# Side-chain replacements in a nanobody against a PilZ domain-containing protein

Target, a PilZ domain-containing protein: MIVEHFSNGDLNLHVCNISAHGFMVDDAHSLSRGDRVIIRLPVVGRIEAYVIWTRDERAGFQFERIIRLDDFVAIIDTLQPNPRLRRNR

Starting nanobody (VHH): EVQLVESGGGLVQPGGSLTLSCAASGSISSADLLAWYRQAPGKKRELVAGISDEGETIYMDSVKGRFTISRDNAKNSVYLQMNSLRAEDTAVYYCAAYFGIDMRRDRVLEYWGQGTLVTVSS

The predicted pose of the binder on its target:
């Protein structure tokens, strides 16, 4: 996913996990705690996040705001590999 | 890894009440969404109610005012209080817990119970 970094310009980061509170990447190089980014998500659009931890090539981000439950459910539906399917097992 | 076990289903008359319980084998405090789904024969599974880790709730329109979702993180449990039951509420009810999206595998990190049958009939 493309992530806009204030100082480094656009970064193509491999987002591993997304929650209502933030996301994690596993190919973070040259990121430091406190770095601010903008990520584009379905439903919510552009949302700010900042690095809360780094370890090896991984980095954890916290969104500036917690995603509303209605919006988060809609994001889940949009981000599945096949948008026509809810997981049933 | 979390296992979910529903209980409290059964036969009830129209207008009656039931409380569904869902016990988790591990912590649910970090789950972004805890939800009850239901599936009637020949129909798609549908979201009945959901609750966030912040306590925000959502309900499908047909159950608003009749059903209440709640969670107890200390007991690793989620509940669905169902009041004013109708025949159309007859379904297998499933508890689900959602811990995020694993983008590497294109999979939602979700856990489901086996379901508990609710039958609303005279």

Each reported effect rests on a model's assessment of the interface, so structures and outcomes alike were computed rather than measured. Numbering is sequential along each chain and follows no antibody scheme.

The site had two main parts. A hydrophobic helical surface, comprising target L69, F72, I76 and L79, received side chains from all three of the binder's complementarity-determining regions (CDRs). Beside it, a target strand containing C16 and I18 formed backbone hydrogen bonds with CDR3 and led into a loop bearing A20 and H21.

Each mutant was made from the working design, meaning the best sequence up to that point. Residues belong to the binder unless assigned to the target.

## 1. D32K

D32 in CDR1 lay against target S19, A20 and F72 and hydrogen-bonded to the A20 backbone. According to the model, D32K likely diminished binding, and it was not kept. The mutant could not be placed reliably, but lysine cannot accept a hydrogen bond as aspartate does, which may have mattered.

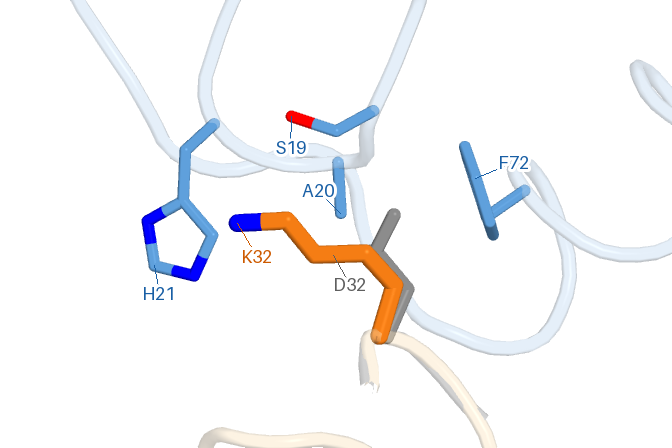
D32K laid onto the earlier pose, with the old side chain gray, the new one orange, and target S19, A20, H21 and F72 blue. These views use one predicted model apiece and draw its polar contacts as dashes; the text goes by what most predictions agree on, which may be fewer bonds.

## 2. E56T

E56 in CDR2 rested on target L69 and hydrogen-bonded to its backbone. The E56T variant was predicted to bind worse, so E56 stayed. Its pose was uncertain; threonine was plausibly too short to reach that backbone.

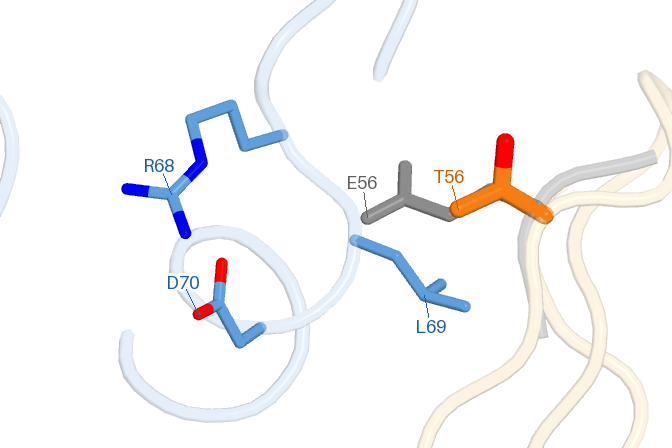
E56T with target R68, L69 and D70.

## 3. E110Y

E110 in CDR3 had no consistent partner on the target. With E110Y, the modelled complex weakened, and the replacement was dropped. No dependable pose emerged, and the original contacts did not explain the loss, although a negative charge near target arginines may have been useful.

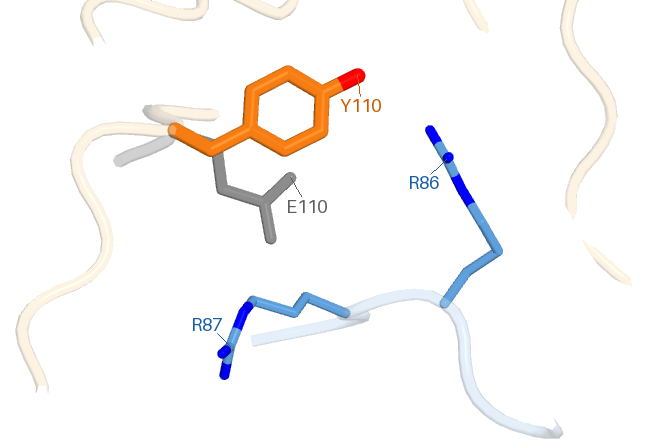
E110Y laid onto the earlier pose, with target R86 and R87.

## 4. I51L

I51 in CDR2 only grazed target L69. For predicted binding, I51L was detrimental and was set aside. The mutant's placement was unresolved. With so little direct contact at stake, the β-branched isoleucine may have served mainly to support the shape of CDR2.

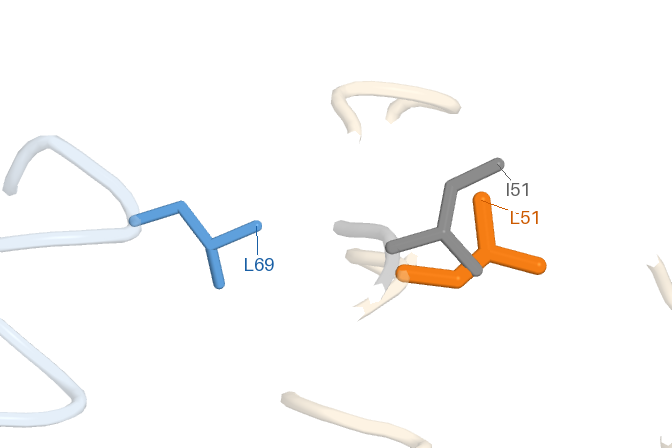
I51L with target L69.

## 5. R104S and R107I

In CDR3, R104 lay on target H14 and C16 and formed a salt bridge with target D26, while R107 brushed target R87. Compared with the working design, R104S with R107I was predicted to reduce affinity, and neither was kept. No reliable structure resulted. Loss of the R104 contacts was a possible cause, but the two effects could not be separated.

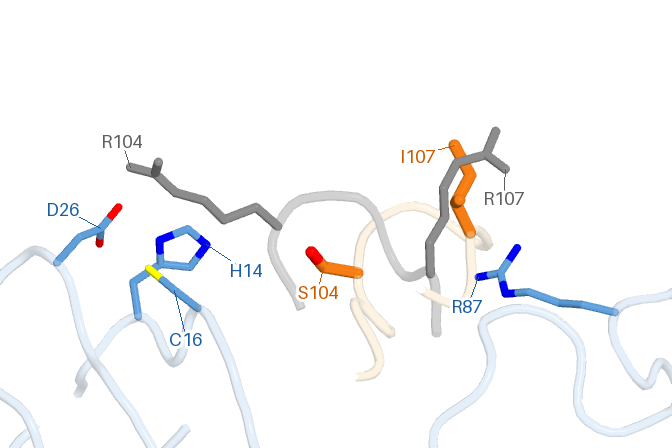
R104S and R107I laid onto the earlier pose, with target H14, C16, D26 and R87.

## 6. G50V

G50 in CDR2 made marginal contact with target L69. The model indicated that G50V likely diminished binding, so glycine remained. The new contacts could not be determined. Binder L33, S52, E56 and I58 already surrounded target L69, perhaps leaving no room for valine.

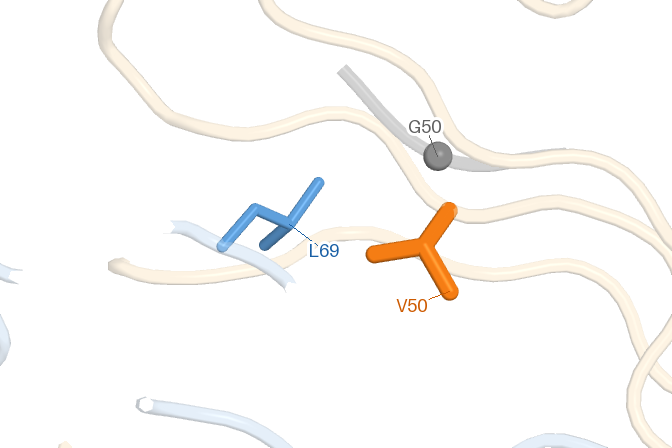
G50V with target L69.

## 7. D102Y and R107D

In CDR3, D102 lightly touched target C16 and N17, as R107 did target R87. The variant carrying D102Y and R107D was expected to bind worse and was discarded. It had no well-defined pose, and such slight original contacts did not show whether the added ring or the charge reversal was responsible.

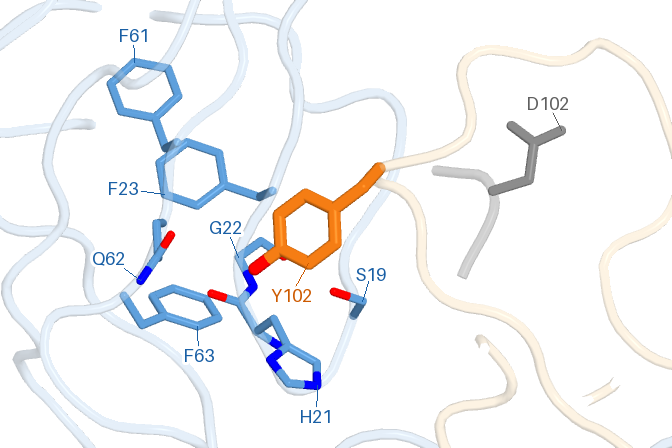
D102Y laid onto the earlier pose, with target residues including S19, H21, F23 and F61.

## 8. D32E

D32E preserved the charge of the residue that met target S19, A20 and F72, adding a single methylene group. The computed complex weakened, and D32 was retained. The geometry was uncertain, but because glutamate and lysine both fared worse, the bond to the target A20 backbone probably depended on the short reach of aspartate.

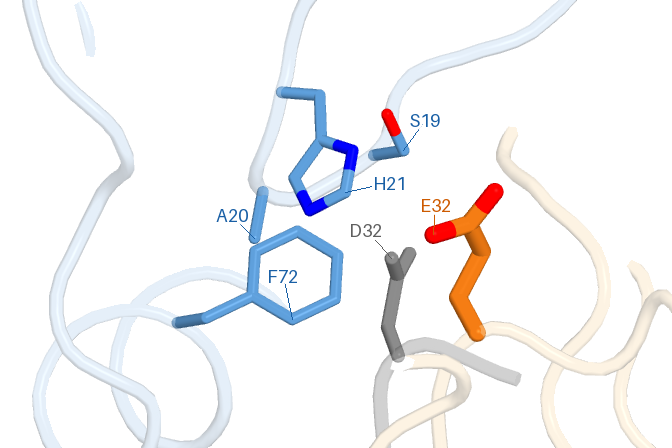
D32E with target S19, A20, H21 and F72.

## 9. D106L

D106 in CDR3 made no persistent contact with the target. In terms of predicted binding, D106L was beneficial, and it entered the working design. L106 only skimmed target L79, too little to explain the gain with confidence. Removing a charge beside a hydrophobic surface, or altering the loop's preferred shape, may have helped.

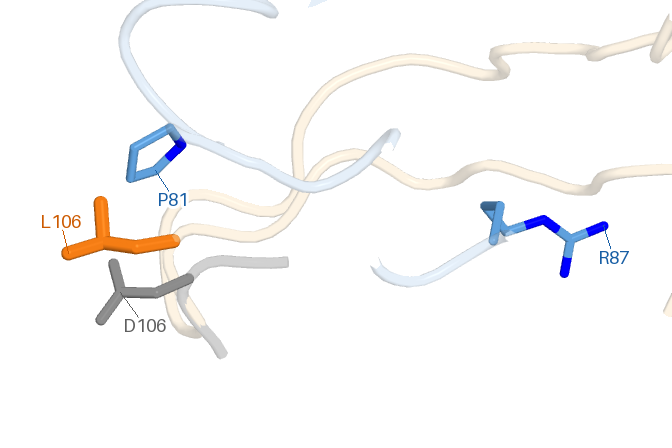
D106L with target P81 and R87.

## 10. R104I

In the new working design, R104 lay against target H14 and C16. Relative to that design, R104I was predicted to reduce affinity and was not adopted. I104 still met target C16 but no longer reached H14, suggesting that the length of arginine was useful here.

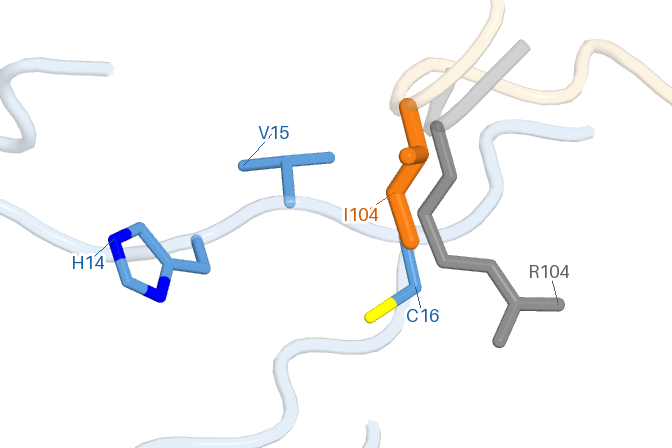
R104I with target H14, V15 and C16.

## 11. S52I

S52 in CDR2 sat directly against target L69. By the model's account, S52I likely diminished binding greatly, and serine stayed. No trustworthy pose was obtained. As at position 50, a larger, branched side chain may have crowded target L69 despite offering it a hydrophobic partner.

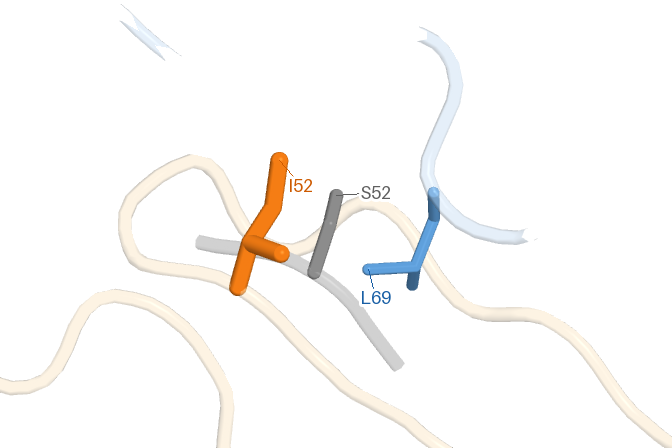
S52I with target L69.

## 12. E54H and I101F

E54 in CDR2 contacted target H21 and I66. I101 in CDR3 rested on target L79 and shared a backbone hydrogen bond with target I18. The variant with E54H and I101F was predicted to bind far worse and was dropped. Its arrangement remained undefined. A bulky ring at 101 could have disturbed the backbone pairing, though losing the carboxylate at 54 could also have been responsible.

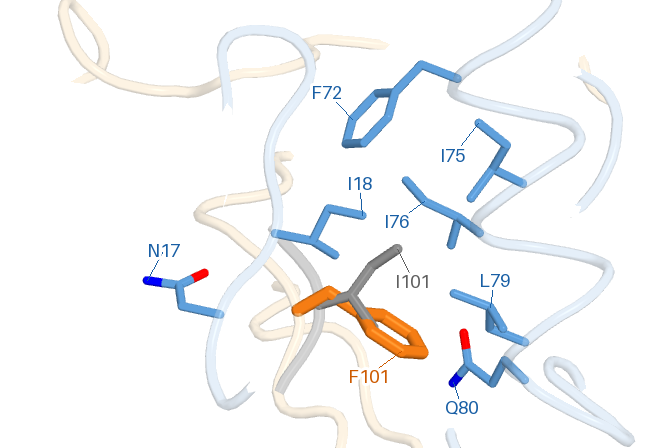
I101F with target residues including I18, F72, I75 and L79.

## 13. D53Q and E110D

D53 in CDR2 lay against target H21 and hydrogen-bonded to it, while E110 by now hydrogen-bonded to target Q80. Owing to D53Q and E110D together, the modelled complex strengthened, and both were carried forward.

Q53 stayed against target H21, and the hydrogen bond to that histidine passed to binder E54. D110 formed a salt bridge with target R86. Either rearrangement could have produced the gain.

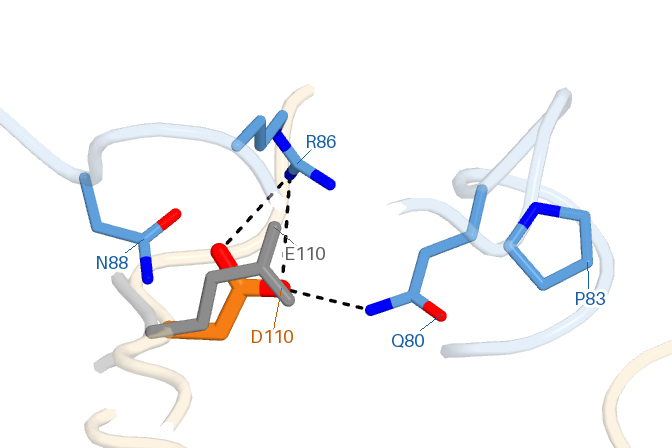
E110D with target Q80, P83, R86 and N88.

## 14. E56M and D110Y

E56 still contacted target L69 and bonded to its backbone, and D110 paired with target R86. For predicted binding, E56M with D110Y was strongly detrimental, and neither was kept. The model settled on no clear pose. Each replacement removed a carboxylate that had a polar partner, and the earlier E56T and E110Y results suggested that both could have contributed.

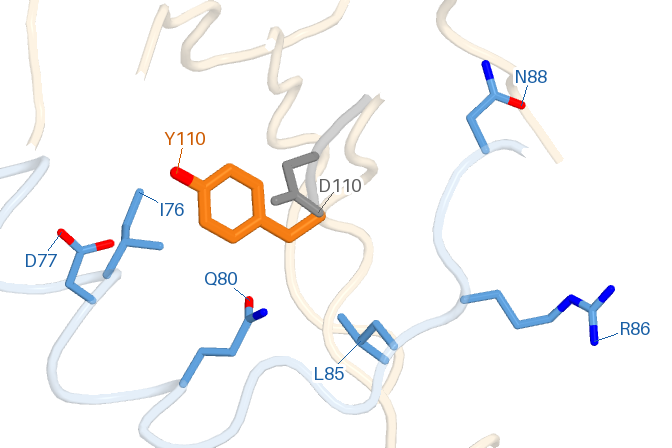
D110Y with target residues including I76, Q80, L85 and R86.

## 15. V108P

V108 in CDR3 lay against target I76 and Q80. Compared with the working design, V108P was predicted to enhance affinity, and it was incorporated. P108 had the same partners, so the contacts alone did not explain the gain. Proline restricts the backbone and may have held CDR3 closer to its bound shape.

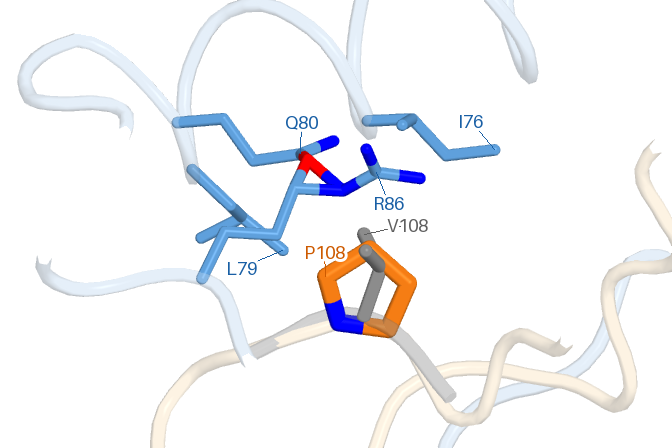
V108P with target I76, L79, Q80 and R86.

## 16. M103F and R107I

M103 in CDR3 stretched along target V15, C16, N17 and I18, its backbone hydrogen-bonded to that of C16. R107 just reached target L85. According to the model, M103F with R107I likely diminished binding sharply, and the pair was rejected. The mutant could not be positioned with confidence. A rigid ring may have followed the strand less well than flexible methionine, but R107I, also present in mutant 5, could not be excluded.

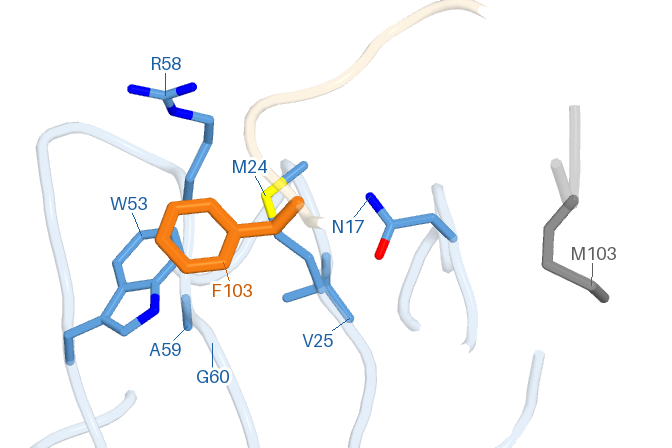
M103F laid onto the earlier pose, with target residues including N17, M24, V25 and W53.

## 17. D110E

D110E restored glutamate where aspartate had formed the salt bridge with target R86. The variant was predicted to bind about as well, and the working design kept D110. E110 hydrogen-bonded to target Q80 instead, and binder I58 exchanged contact with target D70 for V73. Either acid therefore seemed adequate. This hinted that D53Q mattered in mutant 13, although P108 had since changed the background.

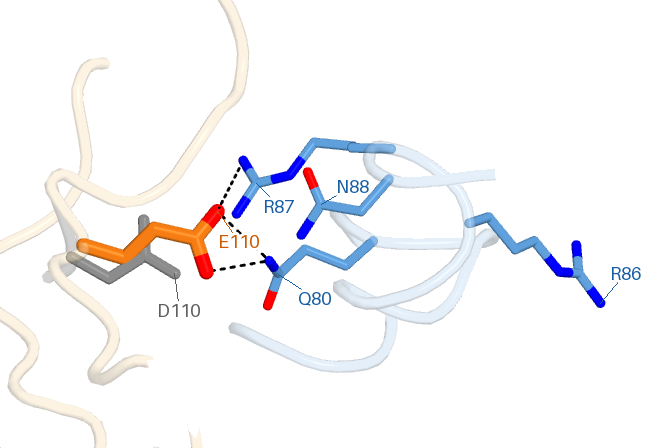
D110E with target Q80, R86, R87 and N88.

## 18. G100M

G100 in CDR3 made only glancing contact with target I18, S19 and F72. With G100M, the computed complex weakened markedly, and glycine was retained. The pose shifted: M100 lay against target H21, and binder D32 gained a hydrogen bond to that histidine. Meanwhile, E56 lost its bond to the target L69 backbone and P108 left target I76. Methionine apparently did not fit the space at this glycine and displaced the binder.

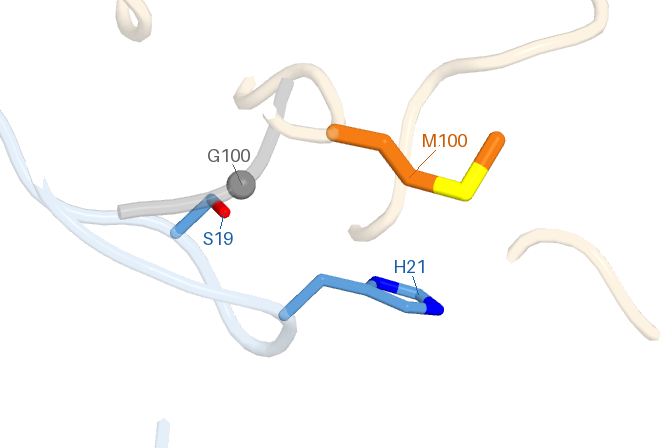
G100M with target S19 and H21, the old binder laid onto the new pose.

## The best design and the target's preferences

The best design carried D53Q, D106L, V108P and E110D. It had a confidently modelled interface and was predicted to bind far better than the starting nanobody.

Final sequence: EVQLVESGGGLVQPGGSLTLSCAASGSISSADLLAWYRQAPGKKRELVAGISQEGETIYMDSVKGRFTISRDNAKNSVYLQMNSLRAEDTAVYYCAAYFGIDMRRLRPLDYWGQGTLVTVSS

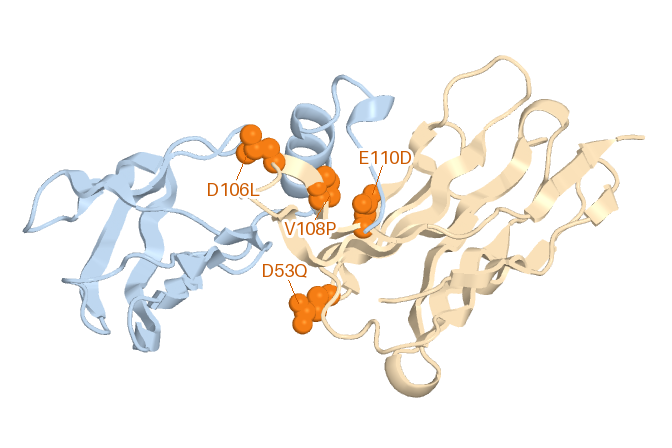
The whole final complex, with the target pale blue, the binder pale orange and the side chains that differ from the start as orange spheres.

The predictions favored a binder that covered the target's hydrophobic helical surface while pairing with the neighboring strand. On the helical side, nonpolar L33 and I58 met target L69, framework L47 met target V73, and Y98 and P108 met target I76. Along the strand, I101 and M103 supplied backbone hydrogen bonds and nonaromatic hydrophobic side chains, while the long R104 reached target H14.

Around this core, the model favored acids of suitable reach: aspartate at 32 for the target A20 backbone, glutamate at 56 for the target L69 backbone, and either at 110 for target R86 or Q80. Q53 and E54 together engaged target H21. Within CDR3, leucine was preferred to aspartate at 106, and proline to valine at 108.

The predictions disfavored enlarging G50, S52 or G100, exchanging I51 for leucine, shortening R104, and removing the acids at 32, 56 or 110. Aromatic residues at 101 to 103 and replacements of R107 also appeared only in poorer mutants, but were always paired with another change, so the case against each is less certain.